Interviewer: The starting design is a 64-residue minibinder against the flagellar assembly factor FliW from a Chloroflexota bacterium.

The target: MDNTPLSDTAAPSDSTIVFPTGLVGCESWKRFLLLVDDEEELPVAVLRCLDDPDVELMVTDPNLALPEYRVDLSEADRALMQLAEDEQPQLFCTLSIDQDGSVTANLLGPLAINARARRGKQLVLADSQYSTRHLVARVSATDTCSDEGGSCSS

The starting binder: QFFFSNFSFEVLLSEDEELREIFRELLEEYRKAKKSGDSRKILRILVQLAMVMMRYMRRRRARQ

The two are predicted to dock like this:
């Protein structure tokens, strides 16, 4: 038995966040622990699935990835998350690392969490122009031509 | 009021000295960028923090 401290805190039931409809495409993943470092106010957190121990997602504040990011919630979404009138959920987006080392954020499918009620939902902003793979940063030191609007500039 | 599980990322990295040192340097840069309001630097640090935590998660799974 090695002496490595395990950060394997058994989550008490009071800190569990329930996503009643699971995640998009993975509807059986319903119970999560959101692990934050409040003391340092770090911009990343870990969403750990309690239904599948192999499932951990890096998440962040979508406004750090895209400063003008905004979401309008439907009344059905608000009811599912038990949001009170005028109450706003906390928003998160998942981060992924592509094969080339680029970090992307899923801004089309953000996570909305009512921290008070411990209920969340993954939204699908189908009518938006947000990307599922919004580039946050690129590993390579040299920029390639950006294809915005169909022509390369710079 | 948010009732999330609170923990220290530095404690998570305690048995991986390489990642722990990288994290400490990033944390110092994060504090400076936050104080100065340098949004582009905060974003670069976010990427580097995500990479450190992704390496940790991969190494943790490989030990199991």
């Amino acid at each position: 038995m090695d002496n490595t401290p395990l950060s394997d805190t058994a989550a008490p039931s009071d800190s569990t966040i329930v996503f009643p409809t699971g995640l998009v495409g993975c509807e059986s993943w319903k119970r999560f622990l959101l692990l934050v470092d409040d003391e340092e106010e770090l911009p990343v957190a870990v969403l750990r699935c309690l239904d599948d121990p192999d499932v951990e997602l890096m998440v962040t504040d979508p406004n750090l990835a895209l400063p003008e990011y905004r979401v309008d919630l439907s009344e059905a979404d608000r009811a599912l998350m038990q949001l009170a009138e005028d109450e706003q959920p906390q928003l998160f987006c998942t981060l992924s690392i592509d094969q080339d080392g680029s970090v992307t954020a899923n801004l089309l499918g953000p996570l909305a969490i009512n921290a008070r009620a411990r209920r969340g939902k993954q939204l699908v902003l189908a009518d938006s122009q947000y990307s599922t793979r919004h580039l946050v940063a690129r590993v390579s030191a040299t920029d390639t031509c950006s294809d915005e609007g169909g022509s390369c500039s710079s | 009021q948010f009732f999330f599980s609170n923990f220290s990322f530095e404690v998570l990295l305690s048995e991986d000295e390489e990642l722990r040192e990288i994290f400490r340097e990033l944390l110092e840069e994060y504090r400076k960028a936050k104080k100065s309001g340098d949004s582009r630097k905060i974003l670069r640090i976010l990427v580097q923090l995500a990479m450190v935590m992704m390496r940790y998660m991969r190494r943790r799974r490989a030990r199991q």

How does it sit?

Designer: The binder's opening loop pairs backbones with target Leu34 and Val36, while its Phe4 rests among target Ile17, Leu34, Val36 and Phe92. Binder Phe9, in the first helix, meets target Asp37, Leu42 and Val44. The second helix forms salt bridges to target Glu40 and Glu41, and the third covers a hydrophobic surface including target Pro43, Met58, Leu95 and Val103. All structures and binding changes here are computed, not measured, reflecting how a model judges each variant's interface.

Interviewer: For the first round, does Q48M push the binder's affinity up or down?

Designer: Neither, by prediction. Neither Gln48 nor methionine at this third-helix position keeps a lasting hold on the target. Binder Met51 gains target Val103 while binder Phe23 and Tyr30 lose contacts, and the start remains the baseline.

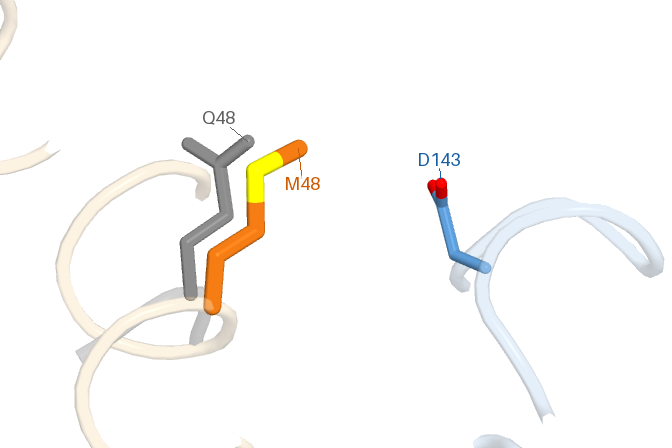
Q48M near target Asp143, with the old side chain gray, the new one orange and target residues blue. These views use one predicted model apiece and draw its polar contacts as dashes; the text follows the consensus of the predictions, so the two can differ.

Interviewer: I'm thinking about E25K. Worth it?

Designer: Probably; a gain is predicted, and it becomes the baseline. Position 25, in the second helix, stays off the target either way. Contacts shift elsewhere without explaining the gain, though reversing a charge might suit this acidic target.

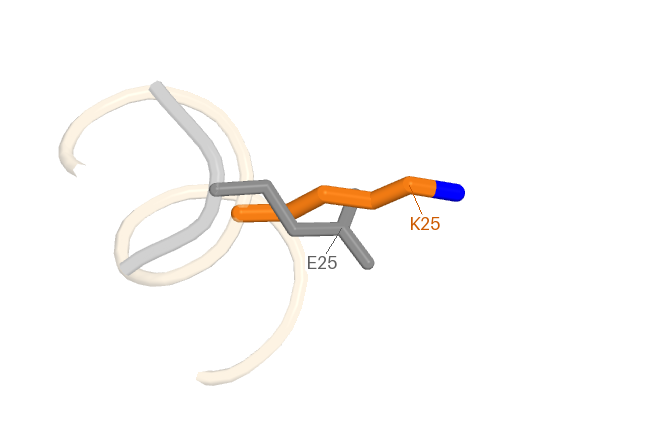
E25K, with no target residue close enough to draw.

Interviewer: Would F9Y bind more weakly than the baseline, or more strongly?

Designer: More weakly, the model predicts. Tyrosine hydrogen-bonds to target Val44's backbone, but loses phenylalanine's contacts with target Leu35, Val36 and Ala45 and its backbone bond to Asp37. The hydroxyl may keep the ring from settling into this largely nonpolar site.

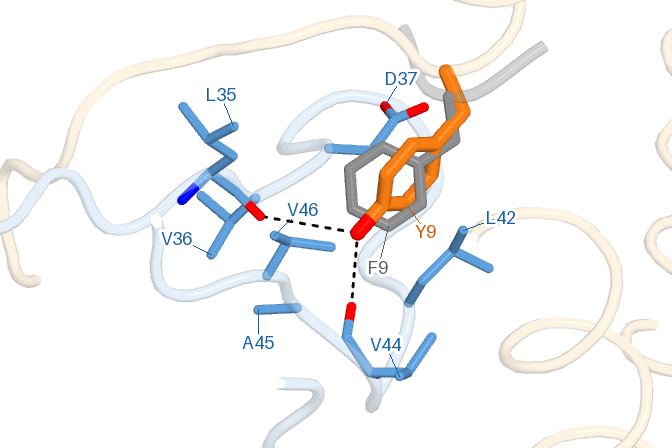
F9Y among target Leu35, Val36, Asp37, Leu42 and Val44.

Interviewer: Does binding get worse or better with L46Q/A50G?

Designer: Much worse, in prediction, with no reliable placement of the binder. In the baseline, binder Leu46 touches target Pro43 and binder Ala50 touches target Met58. Glutamine brings polarity to a hydrophobic face and glycine tends to loosen helices, so either could be responsible.

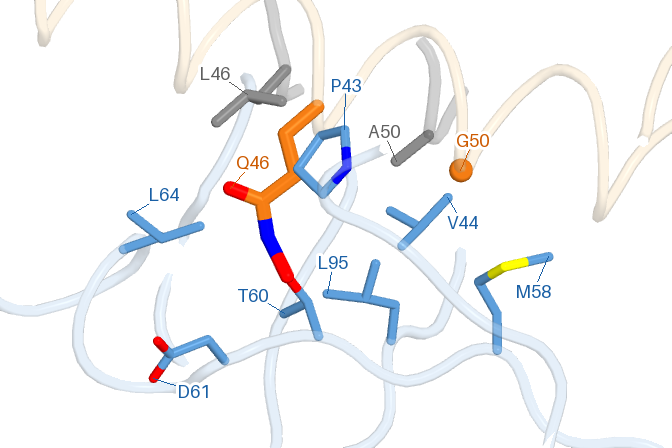
L46Q/A50G near target Pro43, Met58 and Leu64.

Interviewer: Does A50L make the binder less effective?

Designer: Yes, weaker binding is expected. Leucine keeps alanine's contact with target Met58 and adds Leu95 and Val103, so the contacts don't explain the loss. Perhaps the larger side chain crowds the third helix against the target.

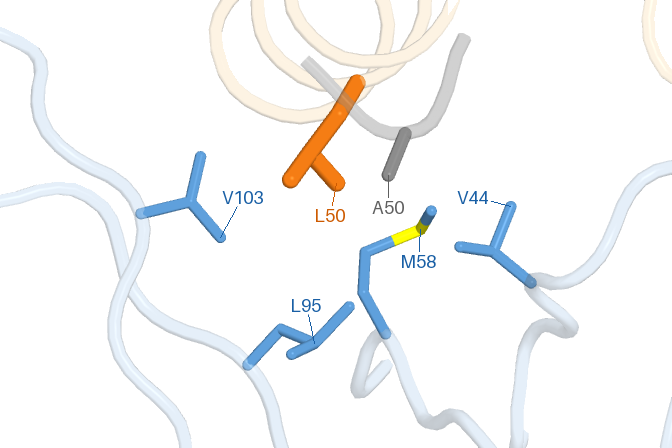
A50L beside target Met58, Leu95 and Val103.

Interviewer: What's your view on L27F/Q48H: affinity up or down?

Designer: Sharply down, by prediction, and the binder's position becomes uncertain. Binder Leu27 lies against target Glu40 and Leu42, whereas binder Gln48 has no regular partner. A bulky ring at 27 is the likelier culprit, but the changes aren't separated.

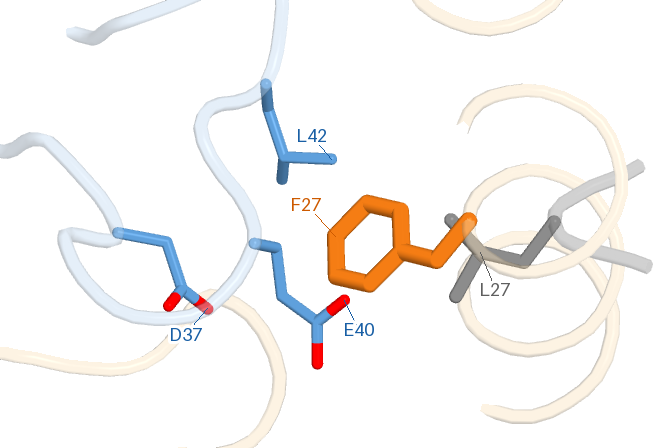
L27F near target Asp37, Glu40 and Leu42.

Interviewer: Is L27Y/Y30I worth making?

Designer: Probably not; predicted binding falls steeply, again without a trustworthy arrangement. Both original residues lean from the second helix onto target Leu42. Enlarging one and removing the other's ring may spoil the fit around that target loop.

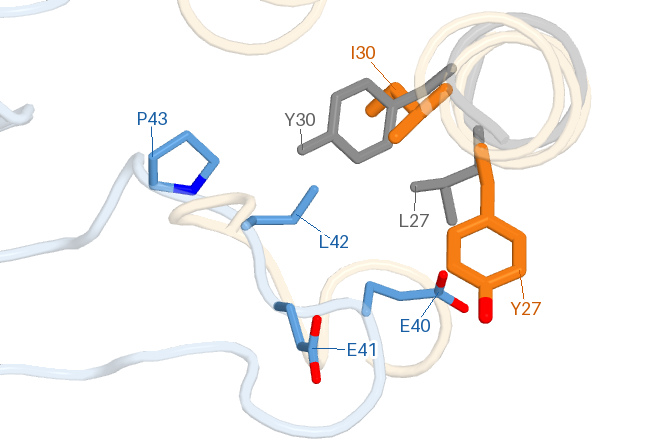
L27Y/Y30I laid onto the earlier design's pose, beside target Glu40, Glu41, Leu42 and Pro43.

Interviewer: Would F2Y/L46K be weaker or stronger?

Designer: Far weaker, the model suggests, and it cannot place the binder convincingly. Binder Phe2 has no persistent contact, while Leu46 meets target Pro43. Burying lysine's charge there would plausibly be costly, although the pairing leaves that unproven.

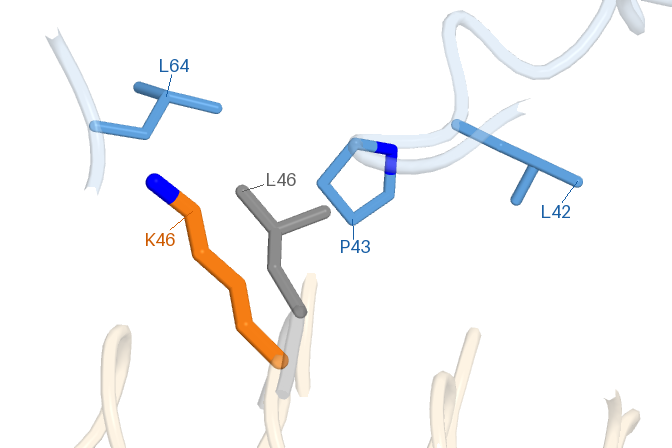
L46K near target Leu42, Pro43 and Leu64.

Interviewer: Can you tell me whether Q1N/L46I binds worse or better?

Designer: Better, in prediction, and both changes enter the baseline. Binder Asn1 grazes target Asp38, where glutamine had no partner. Ile46 preserves the hydrophobic contact with target Pro43, and binder Met51 reaches target Val139. Neither change can take the credit alone.

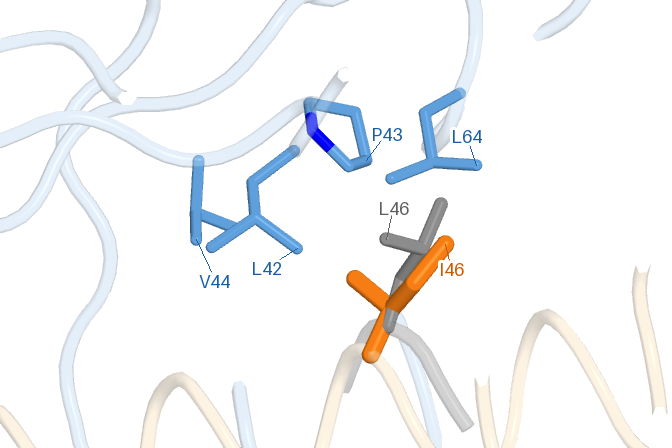
L46I among target Leu42, Pro43, Val44 and Leu64.

Interviewer: Does S5Y/Q48N render the binder less effective?

Designer: No, it is expected to bind about equally, so the baseline stands. Binder Tyr5 trades serine's hydrogen bond to target Ser15 for contact with Leu35, keeping the backbone pairing, which needs no particular side chain. Position 48 remains unengaged, and binder Phe9 loses some contacts.

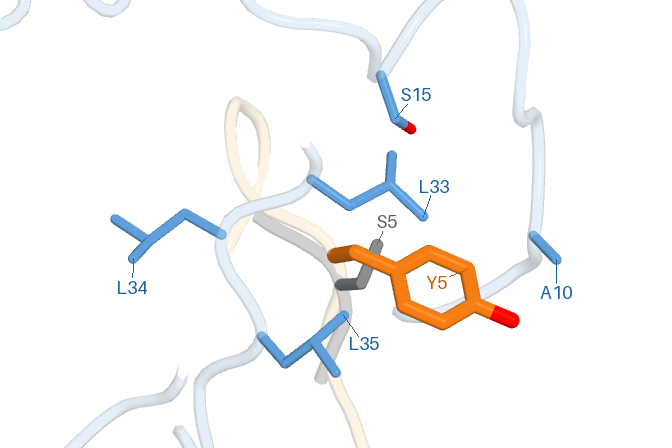
S5Y beside target Ser15, Leu34 and Leu35.

Interviewer: Does R60K move affinity up or down?

Designer: Down, the model predicts. Late in the third helix, binder Arg60 forms a salt bridge with target Glu56. Lysine loses it yet stays near the like charge of target Arg48. Arginine's longer reach probably matters.

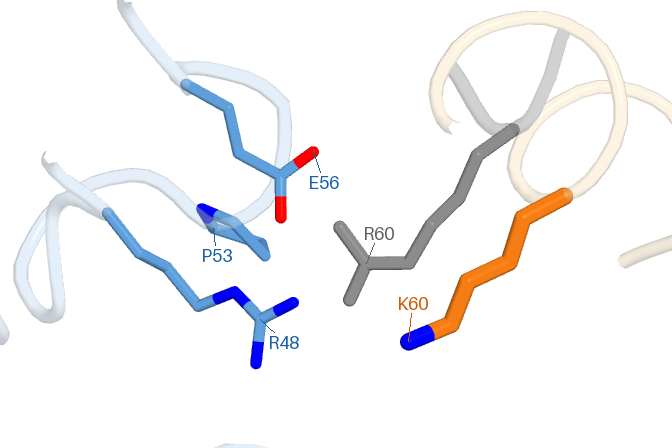
R60K near target Arg48 and Glu56.

Interviewer: How about L49S? Worth it?

Designer: Probably not; binding is predicted to fall. Binder Leu49 only brushes target Leu42, and serine meets Val44 instead. But the binder moves, and its Phe4 loses target Ile17 and Gln90. Leucine may help set the third helix's position.

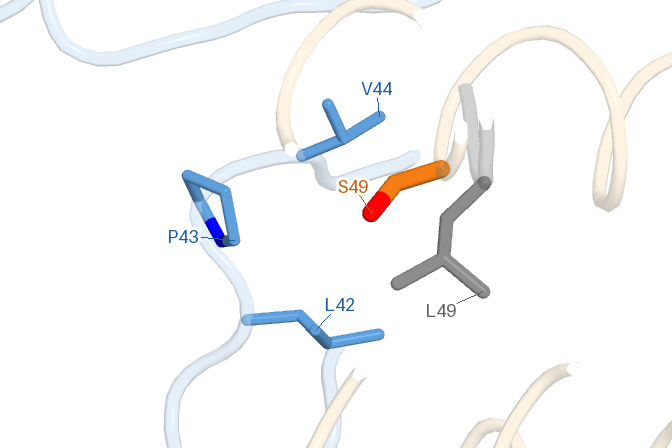
L49S beside target Leu42, Pro43 and Val44.

Interviewer: Would L12V bind more weakly or more strongly than the baseline?

Designer: More weakly, by prediction. Neither residue at this first-helix position consistently reaches the target, but binder Phe9 loses target Leu35 and Val36. Leucine may support that ring better than shorter valine, which also favors helices less.

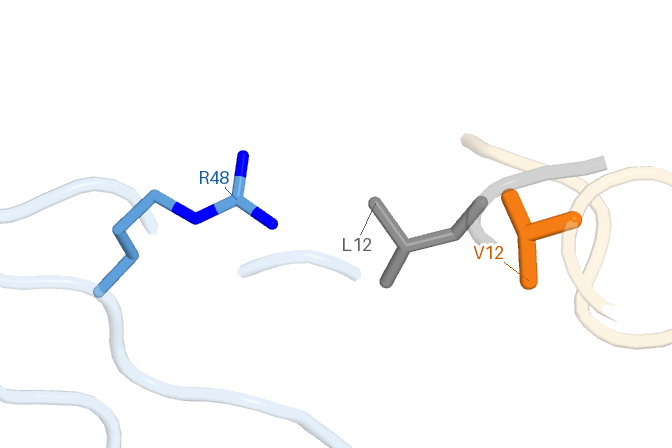
L12V with target Arg48 nearby.

Interviewer: And with F9I/L12I, is binding worse or better?

Designer: Much worse, the model predicts. Of Phe9's broad set of partners, isoleucine keeps only target Leu42, and binder Ile12 merely skims target Leu35. Binder Ser5 also loses its backbone bond to target Leu34. Removing the ring probably hurts, though position 12 may contribute.

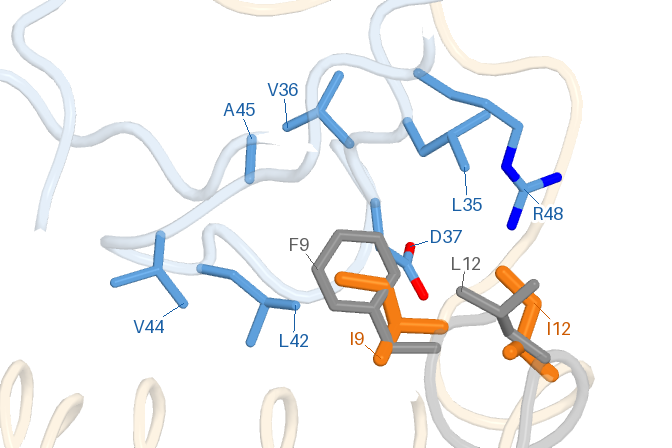
F9I/L12I near target Leu35, Asp37, Leu42 and Val44.

Interviewer: Does F3Y/V47A leave the binder less effective?

Designer: No, stronger binding is predicted, and the pair joins the baseline. Binder Tyr3 keeps target Ala115 and Arg116 but drops a backbone bond to Arg118. Ala47 keeps target Val103 and releases Ala137, while binder Gln48 gains target Val139 and binder Ala50 gains Leu95. The smaller residue may let the helix nestle closer, but neither change is isolated.

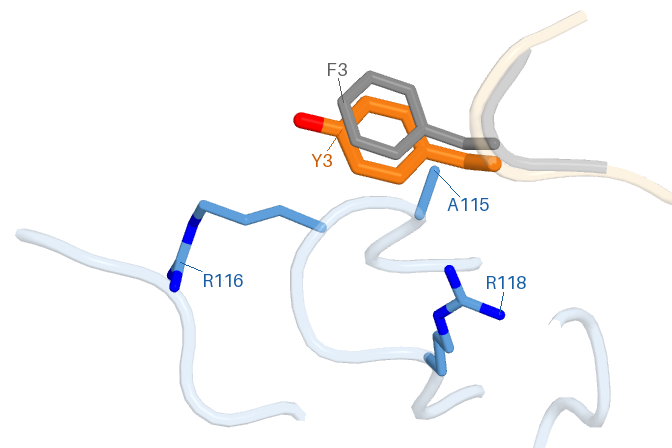
F3Y beside target Ala115, Arg116 and Arg118.

Interviewer: Which way does F4D/S5P push affinity?

Designer: Neither way, in prediction, so it isn't kept. Binder Asp4 leaves phenylalanine's hydrophobic pocket for target Leu35, and Pro5, lacking a backbone NH, loses serine's pairing with target Leu34 and Val36. Neighbors seem to compensate: binder Phe2 reaches target Ile17, and binder Tyr3 meets Val36 and hydrogen-bonds to Asp38.

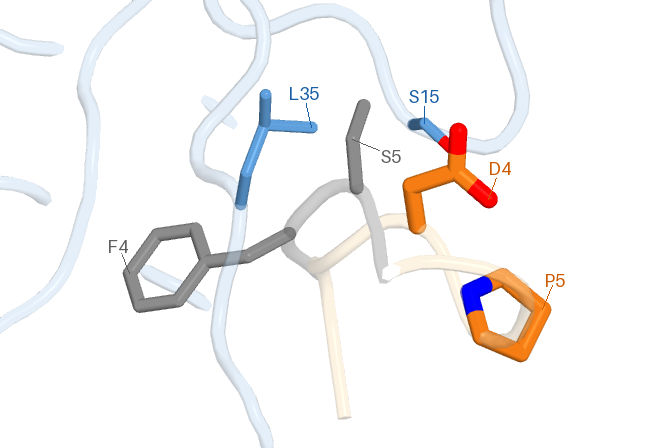
F4D/S5P near target Ser15 and Leu35, with the old binder laid onto the new pose.

Interviewer: Is F4K worth a try?

Designer: Probably; predicted binding rises, making this the baseline. Lysine gives up the pocket and just skirts target Ser15. The binder repositions, with its Tyr3 taking over target Ile17 and Leu34 and its Phe7 gaining a backbone bond to target Asp38. I infer that the pocket can accept a ring from a neighboring position.

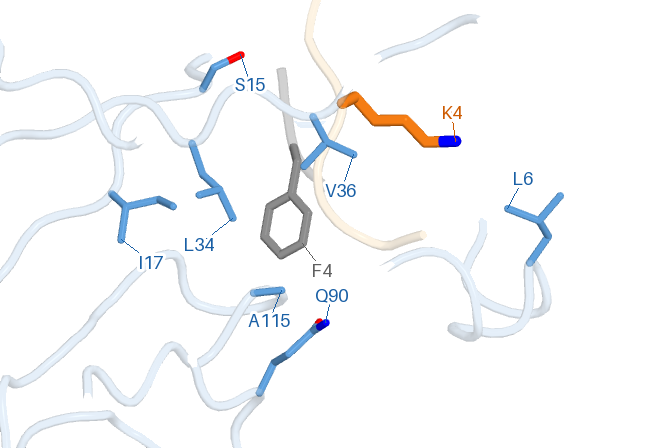
F4K near target Ser15, Ile17, Leu34 and Val36.

Interviewer: Would M51Q/M57L be weaker or stronger?

Designer: Weaker, the model predicts. Binder Gln51 keeps methionine's contacts with target Ile97 and Val139, adding Val103 and a hydrogen bond to Gly101's backbone. Binder Leu57 still meets target Glu56. However, the binder shifts and its Ile46 loses target Thr60. An amide may suit that greasy patch poorly, but either change could be at fault.

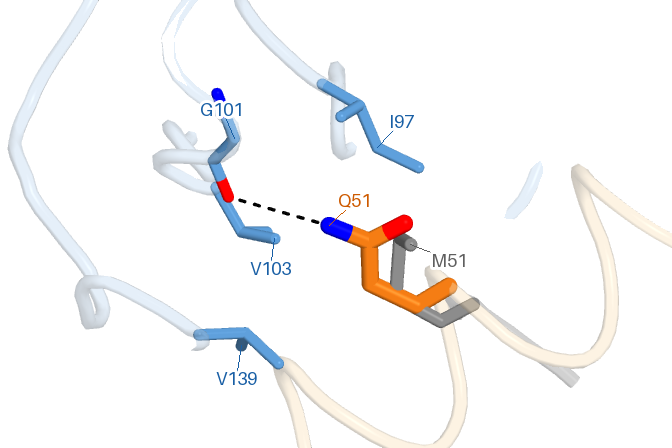
M51Q among target Ile97, Gly101, Val103 and Val139.

Interviewer: Does M57H make binding worse or better?

Designer: Neither, by prediction, and it isn't adopted. Histidine keeps methionine's contact with target Glu56 and adds a hydrogen bond, but binder Arg60 loses its salt bridge to that same glutamate. One interaction seems to replace the other.

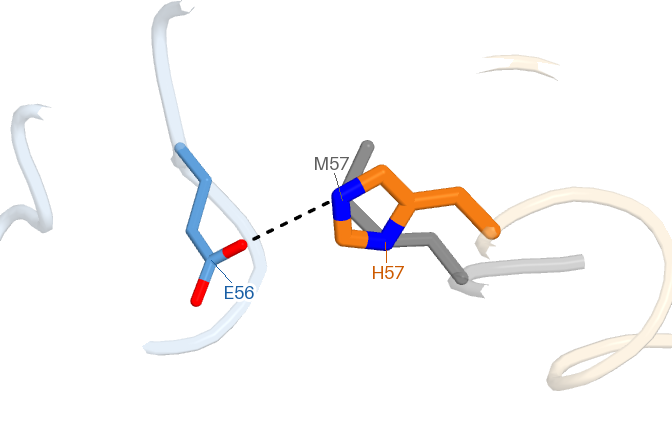
M57H beside target Glu56.

Interviewer: Which design comes out best overall?

Designer: The one carrying Q1N/F3Y/F4K/E25K/L46I/V47A. It is predicted to bind far better than the start, with a confidently modelled interface.

Its sequence: NFYKSNFSFEVLLSEDEELREIFRKLLEEYRKAKKSGDSRKILRIIAQLAMVMMRYMRRRRARQ

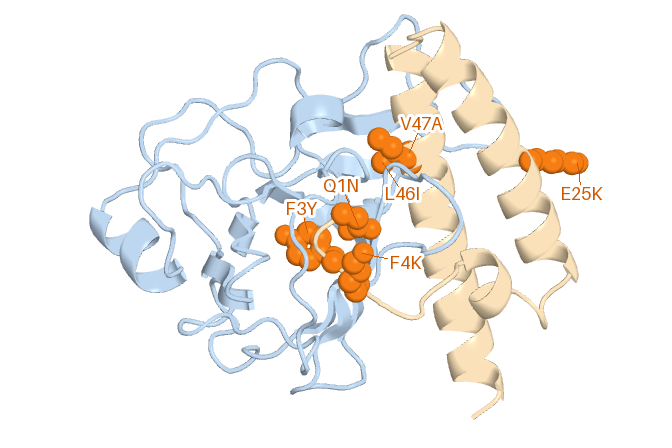
The final complex, with the target pale blue, the binder pale orange and side chains differing from the start as orange spheres.

Interviewer: So what does this target want from a binder?

Designer: The predictions favor an aromatic ring in the pocket around target Ile17, Leu34, Val36 and Phe92, finally supplied by binder Tyr3, with the following loop hydrogen-bonding to the target's backbone. They favor phenylalanine at binder position 9, supported by Leu12. Binder Leu27 and Tyr30 cover target Leu42, while binder Arg31, Lys34 and Arg60 pair with target Glu40, Glu41 and Glu56, respectively.

On the third helix, they favor fitted hydrophobic residues: Ile46 against target Pro43, Val44 and Leu64, Leu49 beside it, alanines at 47 and 50, and Met51 against target Ile97 and Val139. Lysine is preferred to glutamate at 25, away from the interface.

They argue against tyrosine at 9, valine at 12, serine at 49, leucine at 50 and lysine at 60. Polar residues at 46 or 51, rings at 27 and isoleucine at 9 also look unfavorable, though that evidence comes only from paired changes.